Researcher: Which surface of the target does this antibody Fv cover?

Modeller: It lies across several strands and neighbouring loops of large ribosomal subunit protein bL21, from the Patescibacteria group. All structures and outcomes here come from computational prediction, not from measurement.

Researcher: The target sequence is: MKNFAVVRLAGKQHLVSEDDTLVVDGQLASANDTITLSEVLLLVRGDNCQVGTPLVGGASVQAKILSSGKGVKIDVSKFKAKSRYRRKMGFRPIKTTLKIGKIDSQ

The starting heavy and light chains are: VH: QVQLVQSGAEVKKPGSSVKVSCKASGGFQSADKFSWVRQAPGQGLEYLGEVIEGFDEINYNKKFKGRVTITADKSTSTAYMELSSLRSEDTAVYYCARLLAQIRLGDPAEMYWGQGTMVTVSS VL: DVVMTQSPLSLPVTLGQPASISCRSSQSLVDGIGVSHLNWFQQRPGQSPRRLIYKGSNRASGVPDRFSGSGSGTDFTLKISRVEAEDVGVYYCMQDLQTPYTFGQGTKLEIK

Here is the predicted structure of the unmutated complex.
Amino acid sequence: MKNFAVVRLAGKQHLVSEDDTLVVDGQLASANDTITLSEVLLLVRGDNCQVGTPLVGGASVQAKILSSGKGVKIDVSKFKAKSRYRRKMGFRPIKTTLKIGKIDSQ
Amino acid sequence: QVQLVQSGAEVKKPGSSVKVSCKASGGFQSADKFSWVRQAPGQGLEYLGEVIEGFDEINYNKKFKGRVTITADKSTSTAYMELSSLRSEDTAVYYCARLLAQIRLGDPAEMYWGQGTMVTVSS
Amino acid sequence: DVVMTQSPLSLPVTLGQPASISCRSSQSLVDGIGVSHLNWFQQRPGQSPRRLIYKGSNRASGVPDRFSGSGSGTDFTLKISRVEAEDVGVYYCMQDLQTPYTFGQGTKLEIK
Repeated sequence: MKNFAVVRLAGKQHLVSEDDTLVVDGQLASANDTITLSEVLLLVRGDNCQVGTPLVGGASVQAKILSSGKGVKIDVSKFKAKSRYRRKMGFRPIKTTLKIGKIDSQ
Repeated sequence: QVQLVQSGAEVKKPGSSVKVSCKASGGFQSADKFSWVRQAPGQGLEYLGEVIEGFDEINYNKKFKGRVTITADKSTSTAYMELSSLRSEDTAVYYCARLLAQIRLGDPAEMYWGQGTMVTVSS
Repeated sequence: DVVMTQSPLSLPVTLGQPASISCRSSQSLVDGIGVSHLNWFQQRPGQSPRRLIYKGSNRASGVPDRFSGSGSGTDFTLKISRVEAEDVGVYYCMQDLQTPYTFGQGTKLEIK
């Protein structure tokens, strides 16, 4: 039975379990750096569920940066039913891939 | 105010084991990296391996063929390195190093070193 | 393993003069976002190593601004703009892109 948590990272909420791979939109980060995610909104360990108000105090999720870089190019286009004009704009969001480690409670 | 204090010097016979401790007197932060590096007399630095507190995976230098065991104990704020089947060429100063985990993604990380532990292997 | 080669291995320098140490890796140290995983360490006589530079060019906390790192890919340089007596010691480059992490042979800096 795995522990899991909901964390807030880069302005979004993510459901994670130990050993998961997580991809987030966000800042560029170097591979092999480590980070402690302290904004835990929900923590489940076995039968124990702790809901944050807004955060679960003393909880943290450990993570390691696997990669970071610009992701797939996203086209932004507008299309009118009676018009064949289409404008193509390139945007490549930054994606950071994390390996989730231990989920701590204190 | 982070300080790393290593255990004292040891004299060992070939074939035995040594376990060096490294205590973080300011306490552990979760996801800190603990690395071990050695330096034989008059020689350069050699990486042994690392552990990241809170992860199951440990990175070892394969040169040591499973003779090295690296652990970290958050409850005592202490990292350990054990080297088994000692040989005379294992005579060296053994250093621990701690790289702090980031709090925010992309923050710079600080690194600290222990004072070193001399291990002498002689028959 | 990634081989790290330093030059020179011995570097006598006059106080107040600049010093430069080269490090070359057998493989590129650049990750997918363009960061070079190259570190520089200083080891003063009888002391533990101290990190001076990380990620190619970033000074570690408390390191004087006379130390600078440059380079990318496989060729890196540590420069000291004005050598002081306290700079005596051995300087190592180290890559931390691929396990096992590897060090250069060291460059012994001495005052003439």

Numbering runs sequentially along each chain. What does heavy F55Y do?

Modeller: Predicted binding is reduced. Heavy F55, in CDR-H2, rests against target Q62, A63, K64, K99, I100 and G101. Tyrosine adds only a hydroxyl, yet the mutant cannot be placed reliably, suggesting that this patch has little room for a polar tip.

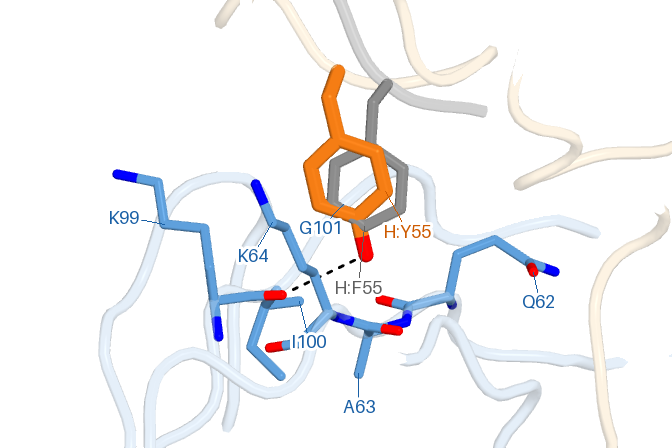
Heavy F55Y beside target Q62 to K64 and K99 to G101, with the old side chain gray, the new one orange and target residues blue. These views use one predicted model apiece and draw its polar contacts as dashes; the description keeps to bonds found in a majority of the models.

Researcher: What about heavy S30N + heavy R104N + light G32L?

Modeller: The combination is predicted to be very harmful. Heavy S30, in CDR-H1, hydrogen bonds to target T36, Q62 and D104, while heavy R104 and light G32 only graze the target. That makes heavy S30N a suspect, but there is no dependable pose to check.

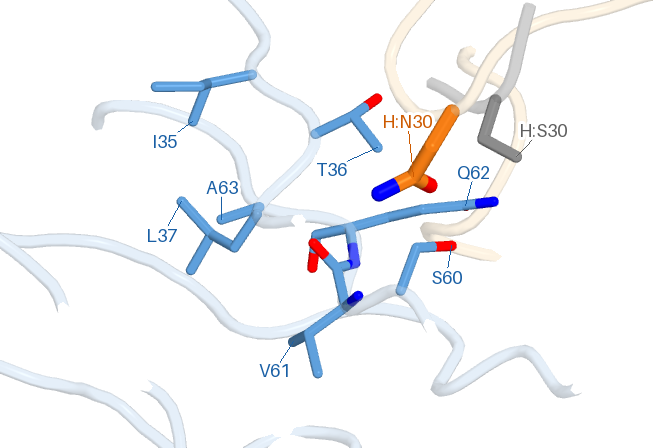
Heavy S30N, laid onto the earlier pose, near target T36, Q62 and A63.

Researcher: And heavy K33R?

Modeller: Predicted binding is improved, making this the running best. In CDR-H1, arginine keeps lysine's hydrogen bond to the target N32 backbone and replaces packing against target T34 with a hydrogen bond. Its additional donors plausibly suit this polar spot, although nearby contacts also rearrange.

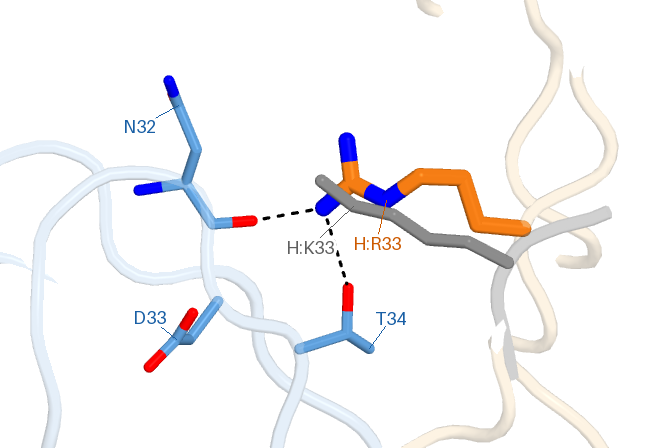
Heavy K33R beside target N32, D33 and T34.

Researcher: With that kept, what does heavy Q102P do?

Modeller: Predicted binding is essentially unchanged, so glutamine stays. This CDR-H3 residue bonds through its backbone to target T34 and T36, whereas proline only brushes them. The contacts do not explain why losing those bonds costs so little.

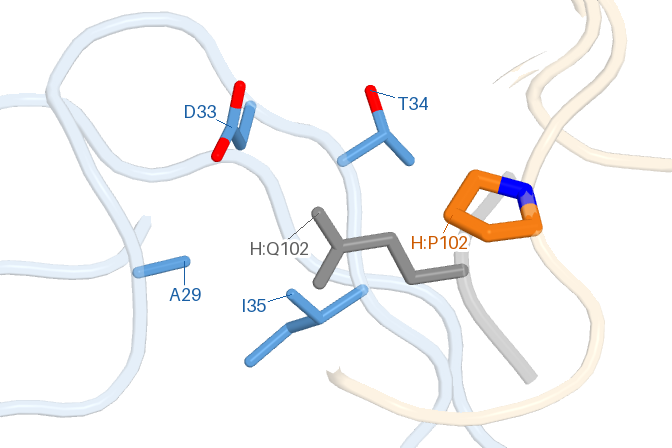
Heavy Q102P near target A29, D33, T34 and I35.

Researcher: How does heavy F55S + heavy L105G + light Y101K fare?

Modeller: Predicted binding is greatly reduced, and no reliable pose emerges. The mutant loses the heavy F55 ring and the heavy L105 side chain that lies against target L28 and I35. Light Y101 only skims target N32. Lost hydrophobic packing is a likely cause, though no mutation is isolated.

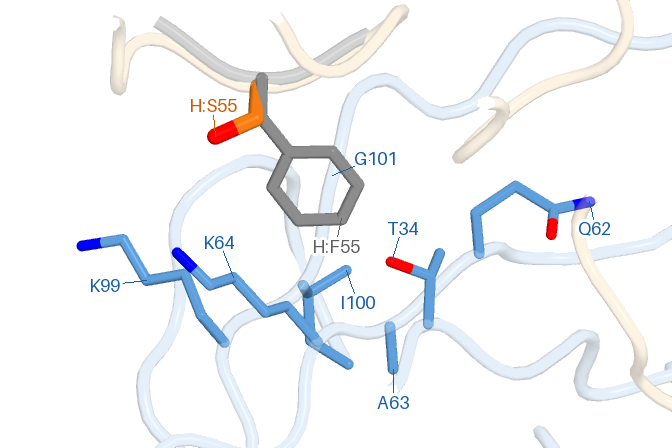
Heavy F55S, laid onto the earlier pose, near target Q62 to K64 and K99 to G101.

Researcher: What happens with heavy E53H + Q102L + A109S?

Modeller: Together they are predicted to be helpful, and all three enter the running best. Heavy H53 hydrogen bonds to target K102, where glutamate has no steady contact. Heavy L102 packs against target D33 and I35 and pairs its backbone with target T34 and T36. Heavy 109 makes no lasting contact either way. The new bond and packing may both contribute, but the credit cannot be divided.

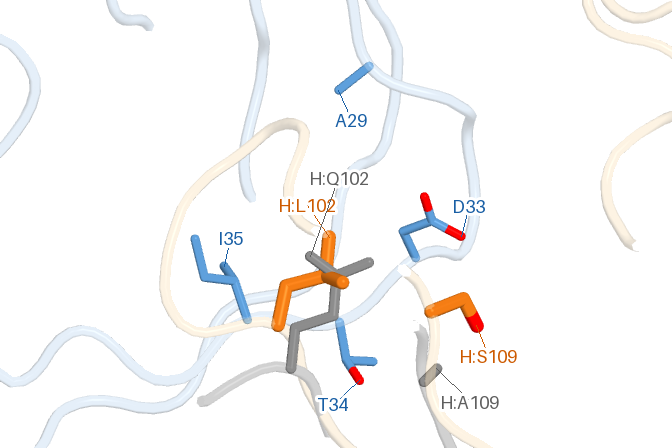
Heavy Q102L + A109S, shown with target A29, D33, T34 and I35.

Researcher: And heavy I103Q?

Modeller: It is predicted to be harmless, with no gain to carry forward. Both side chains sit at the fringe of target I35 and T36, so polarity probably matters little at this CDR-H3 position.

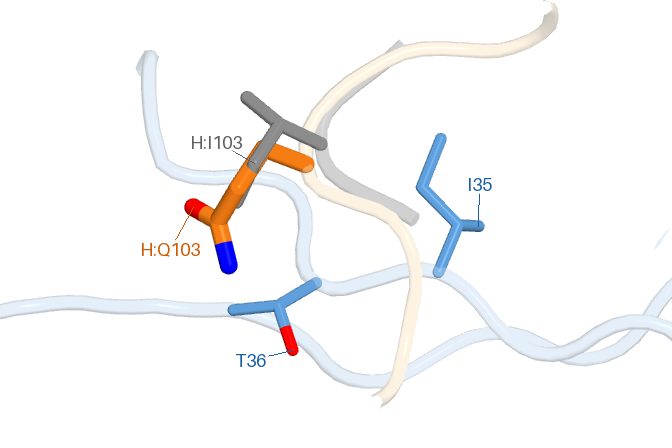
Heavy I103Q beside target I35 and T36.

Researcher: What does heavy L102P do?

Modeller: Predicted binding is improved, and proline joins the running best. It retains packing against target I35 and the backbone bond to T36, but gives up the contacts with target D33 and T34. Elsewhere, heavy I52 gains packing against target T34. Proline may stiffen the loop in a useful shape. Since it only matches glutamine in the earlier background, any such benefit seems to depend on context.

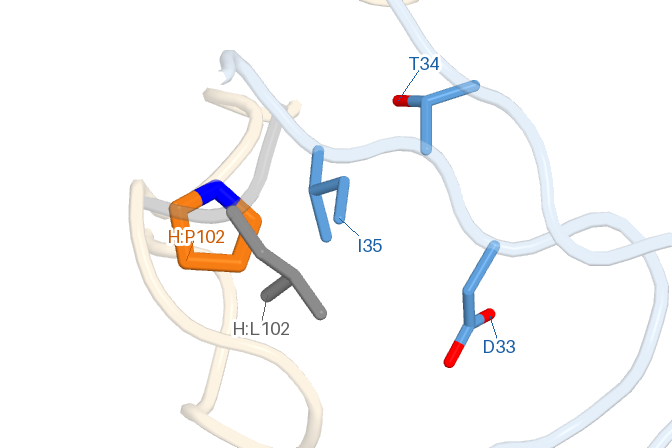
Heavy L102P beside target D33, T34 and I35.

Researcher: How about heavy E57I?

Modeller: Predicted binding is sharply reduced. Heavy E57, in CDR-H2, forms a salt bridge with target K64. Isoleucine cannot pair with that charge, and the mutant has no trustworthy pose, which suggests that the bridge helps anchor the loop.

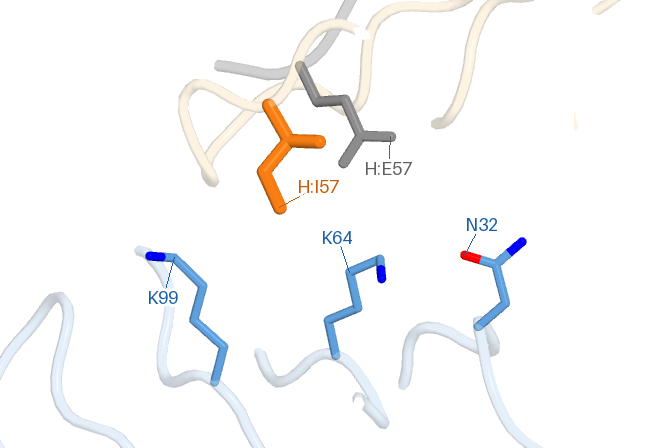
Heavy E57I near target N32, K64 and K99.

Researcher: And heavy L105Y?

Modeller: That is predicted to be very harmful. In the running best, this CDR-H3 leucine nestles against target I65 and T96. Tyrosine lies against target L9 and L28 instead, and heavy H53 loses its hydrogen bond to target K102. The ring may be too bulky for leucine's place, and new light chain contacts do not compensate.

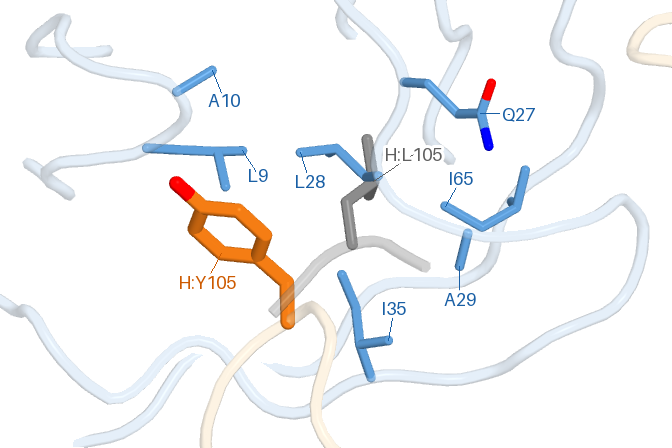
Heavy L105Y among target L9, L28, I35 and I65.

Researcher: What comes of heavy D56T + A101R + I103V?

Modeller: Predicted binding is greatly reduced. Heavy D56T trades a salt bridge with target K102 for a hydrogen bond to target D19. Heavy A101R loses close packing against target T34 and I35, and heavy V103 has no steady contact. The pose shifts, perhaps because arginine cannot fit where alanine sits, but the lost bridge could matter too.

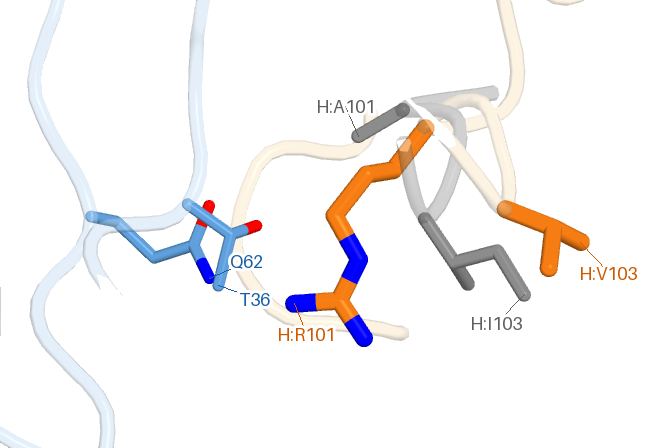
Heavy A101R + I103V near target T36 and Q62, with the old binder laid onto the new pose.

Researcher: What about heavy I103L?

Modeller: Predicted binding is about unchanged, and isoleucine stays. Leucine packs against target T36, which isoleucine only grazes, so an added contact need not bring a gain.

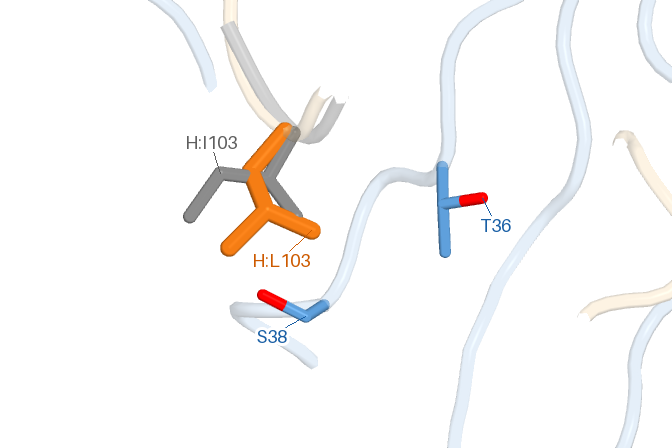
Heavy I103L beside target T36 and S38.

Researcher: And heavy G54E + A101V + R104K?

Modeller: This set is predicted to be strongly harmful. Heavy G54, in CDR-H2, bonds backbone to backbone with target K102. Glutamate reaches that backbone with its side chain instead, and the hydrogen bonds from heavy H53 to target K102 and heavy S30 to target D104 disappear. Heavy V101 keeps alanine's packing partners, while heavy R104K loses only a glancing contact. Disruption around heavy 54 is therefore plausible, but unproven.

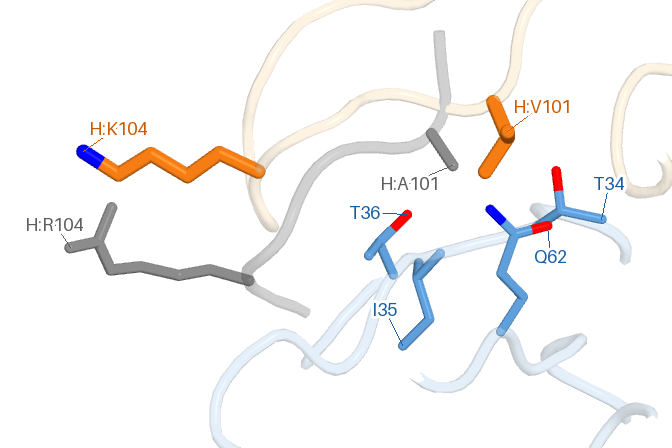
Heavy A101V + R104K near target T34, I35, T36 and Q62.

Researcher: What does heavy S30D do?

Modeller: Predicted binding is much reduced. Aspartate still rests against target Q62, but serine's hydrogen bond to target D104 gives way to two neighbouring negative charges. Repulsion is the likely cost.

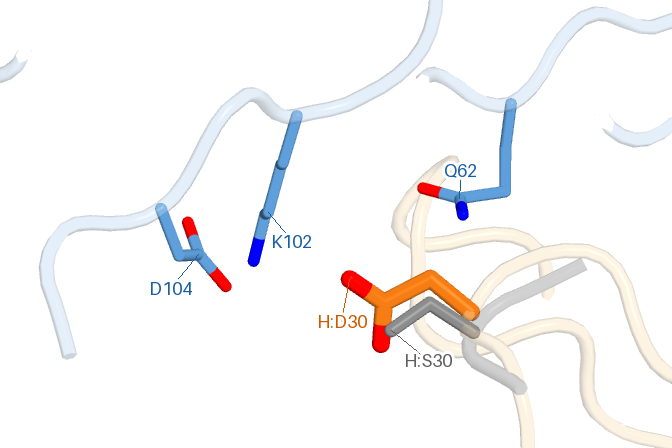
Heavy S30D beside target Q62, K102 and D104.

Researcher: How does heavy S30G + G54H + I103F fare?

Modeller: It is predicted to be very harmful. Heavy G30 loses the bond to target D104 and hardly reaches Q62. Heavy H54 bonds to target D104 but lacks glycine's backbone pairing with target K102. Heavy F103 adds packing against target T36 and S38. The losses appear to outweigh the gains, though no single mutation can be blamed.

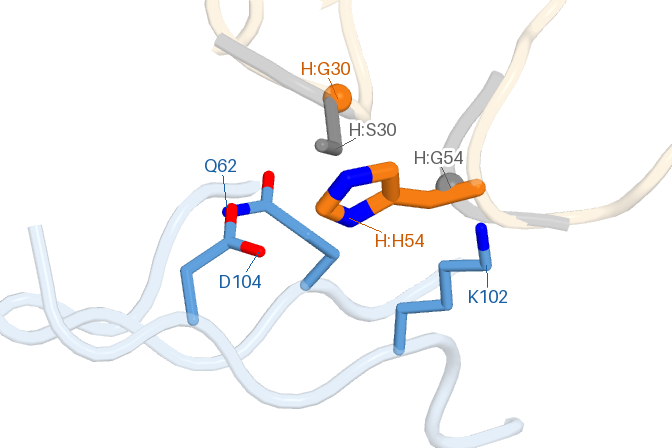
Heavy S30G + G54H near target Q62, K102 and D104.

Researcher: And heavy G54W?

Modeller: Predicted binding is greatly reduced. Tryptophan lies against target E18, G101 and K102 and hydrogen bonds to D19, but the backbone pairing with target K102 is lost, as are hydrogen bonds from heavy S30 and H53. Every replacement tried here loses that pairing, suggesting that the close approach needs glycine's small size or flexibility.

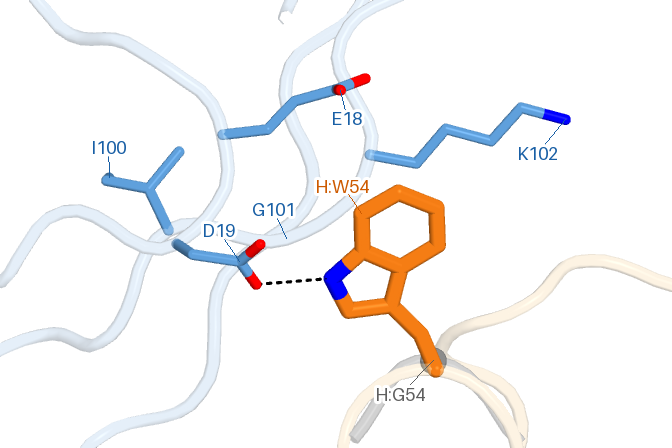
Heavy G54W near target E18, D19, G101 and K102, with the old binder laid onto the new pose.

Researcher: Which design is best overall?

Modeller: The one carrying heavy K33R + E53H + Q102P + A109S. Its predicted binding is greatly improved over the start, and its interface is modelled with confidence.

Its sequences are: VH: QVQLVQSGAEVKKPGSSVKVSCKASGGFQSADRFSWVRQAPGQGLEYLGEVIHGFDEINYNKKFKGRVTITADKSTSTAYMELSSLRSEDTAVYYCARLLAPIRLGDPSEMYWGQGTMVTVSS VL: DVVMTQSPLSLPVTLGQPASISCRSSQSLVDGIGVSHLNWFQQRPGQSPRRLIYKGSNRASGVPDRFSGSGSGTDFTLKISRVEAEDVGVYYCMQDLQTPYTFGQGTKLEIK

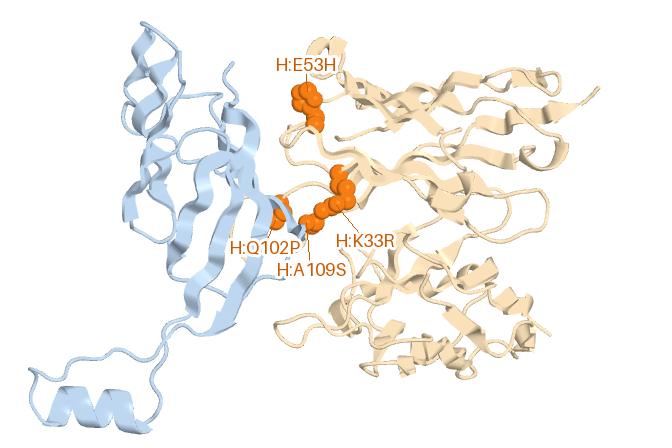
The whole final complex, with the target pale blue, the binder pale orange and side chains that differ from the start as orange spheres.

Researcher: So what does this target want from a binder?

Modeller: The predictions favor a closely fitted CDR-H2: heavy F55 on the patch around target A63 and G101, heavy G54 against the target K102 backbone, and an acidic heavy 57 facing target K64. Heavy H53 and D56 also engage target K102, though neither is tested alone. In CDR-H1, they favor a small, neutral hydrogen bond donor at heavy 30 and arginine at heavy 33.

In CDR-H3, compact heavy A101 and P102 cover target T34 to T36, and leucine is preferred at heavy 105, while heavy 103 tolerates glutamine or leucine. Light I33 adds packing and light K55 pairs with target D33, but neither is varied.

The predictions argue against tyrosine at heavy 55 or 105, a side chain at heavy 54, an acid at heavy 30, and losing the salt bridge to target K64.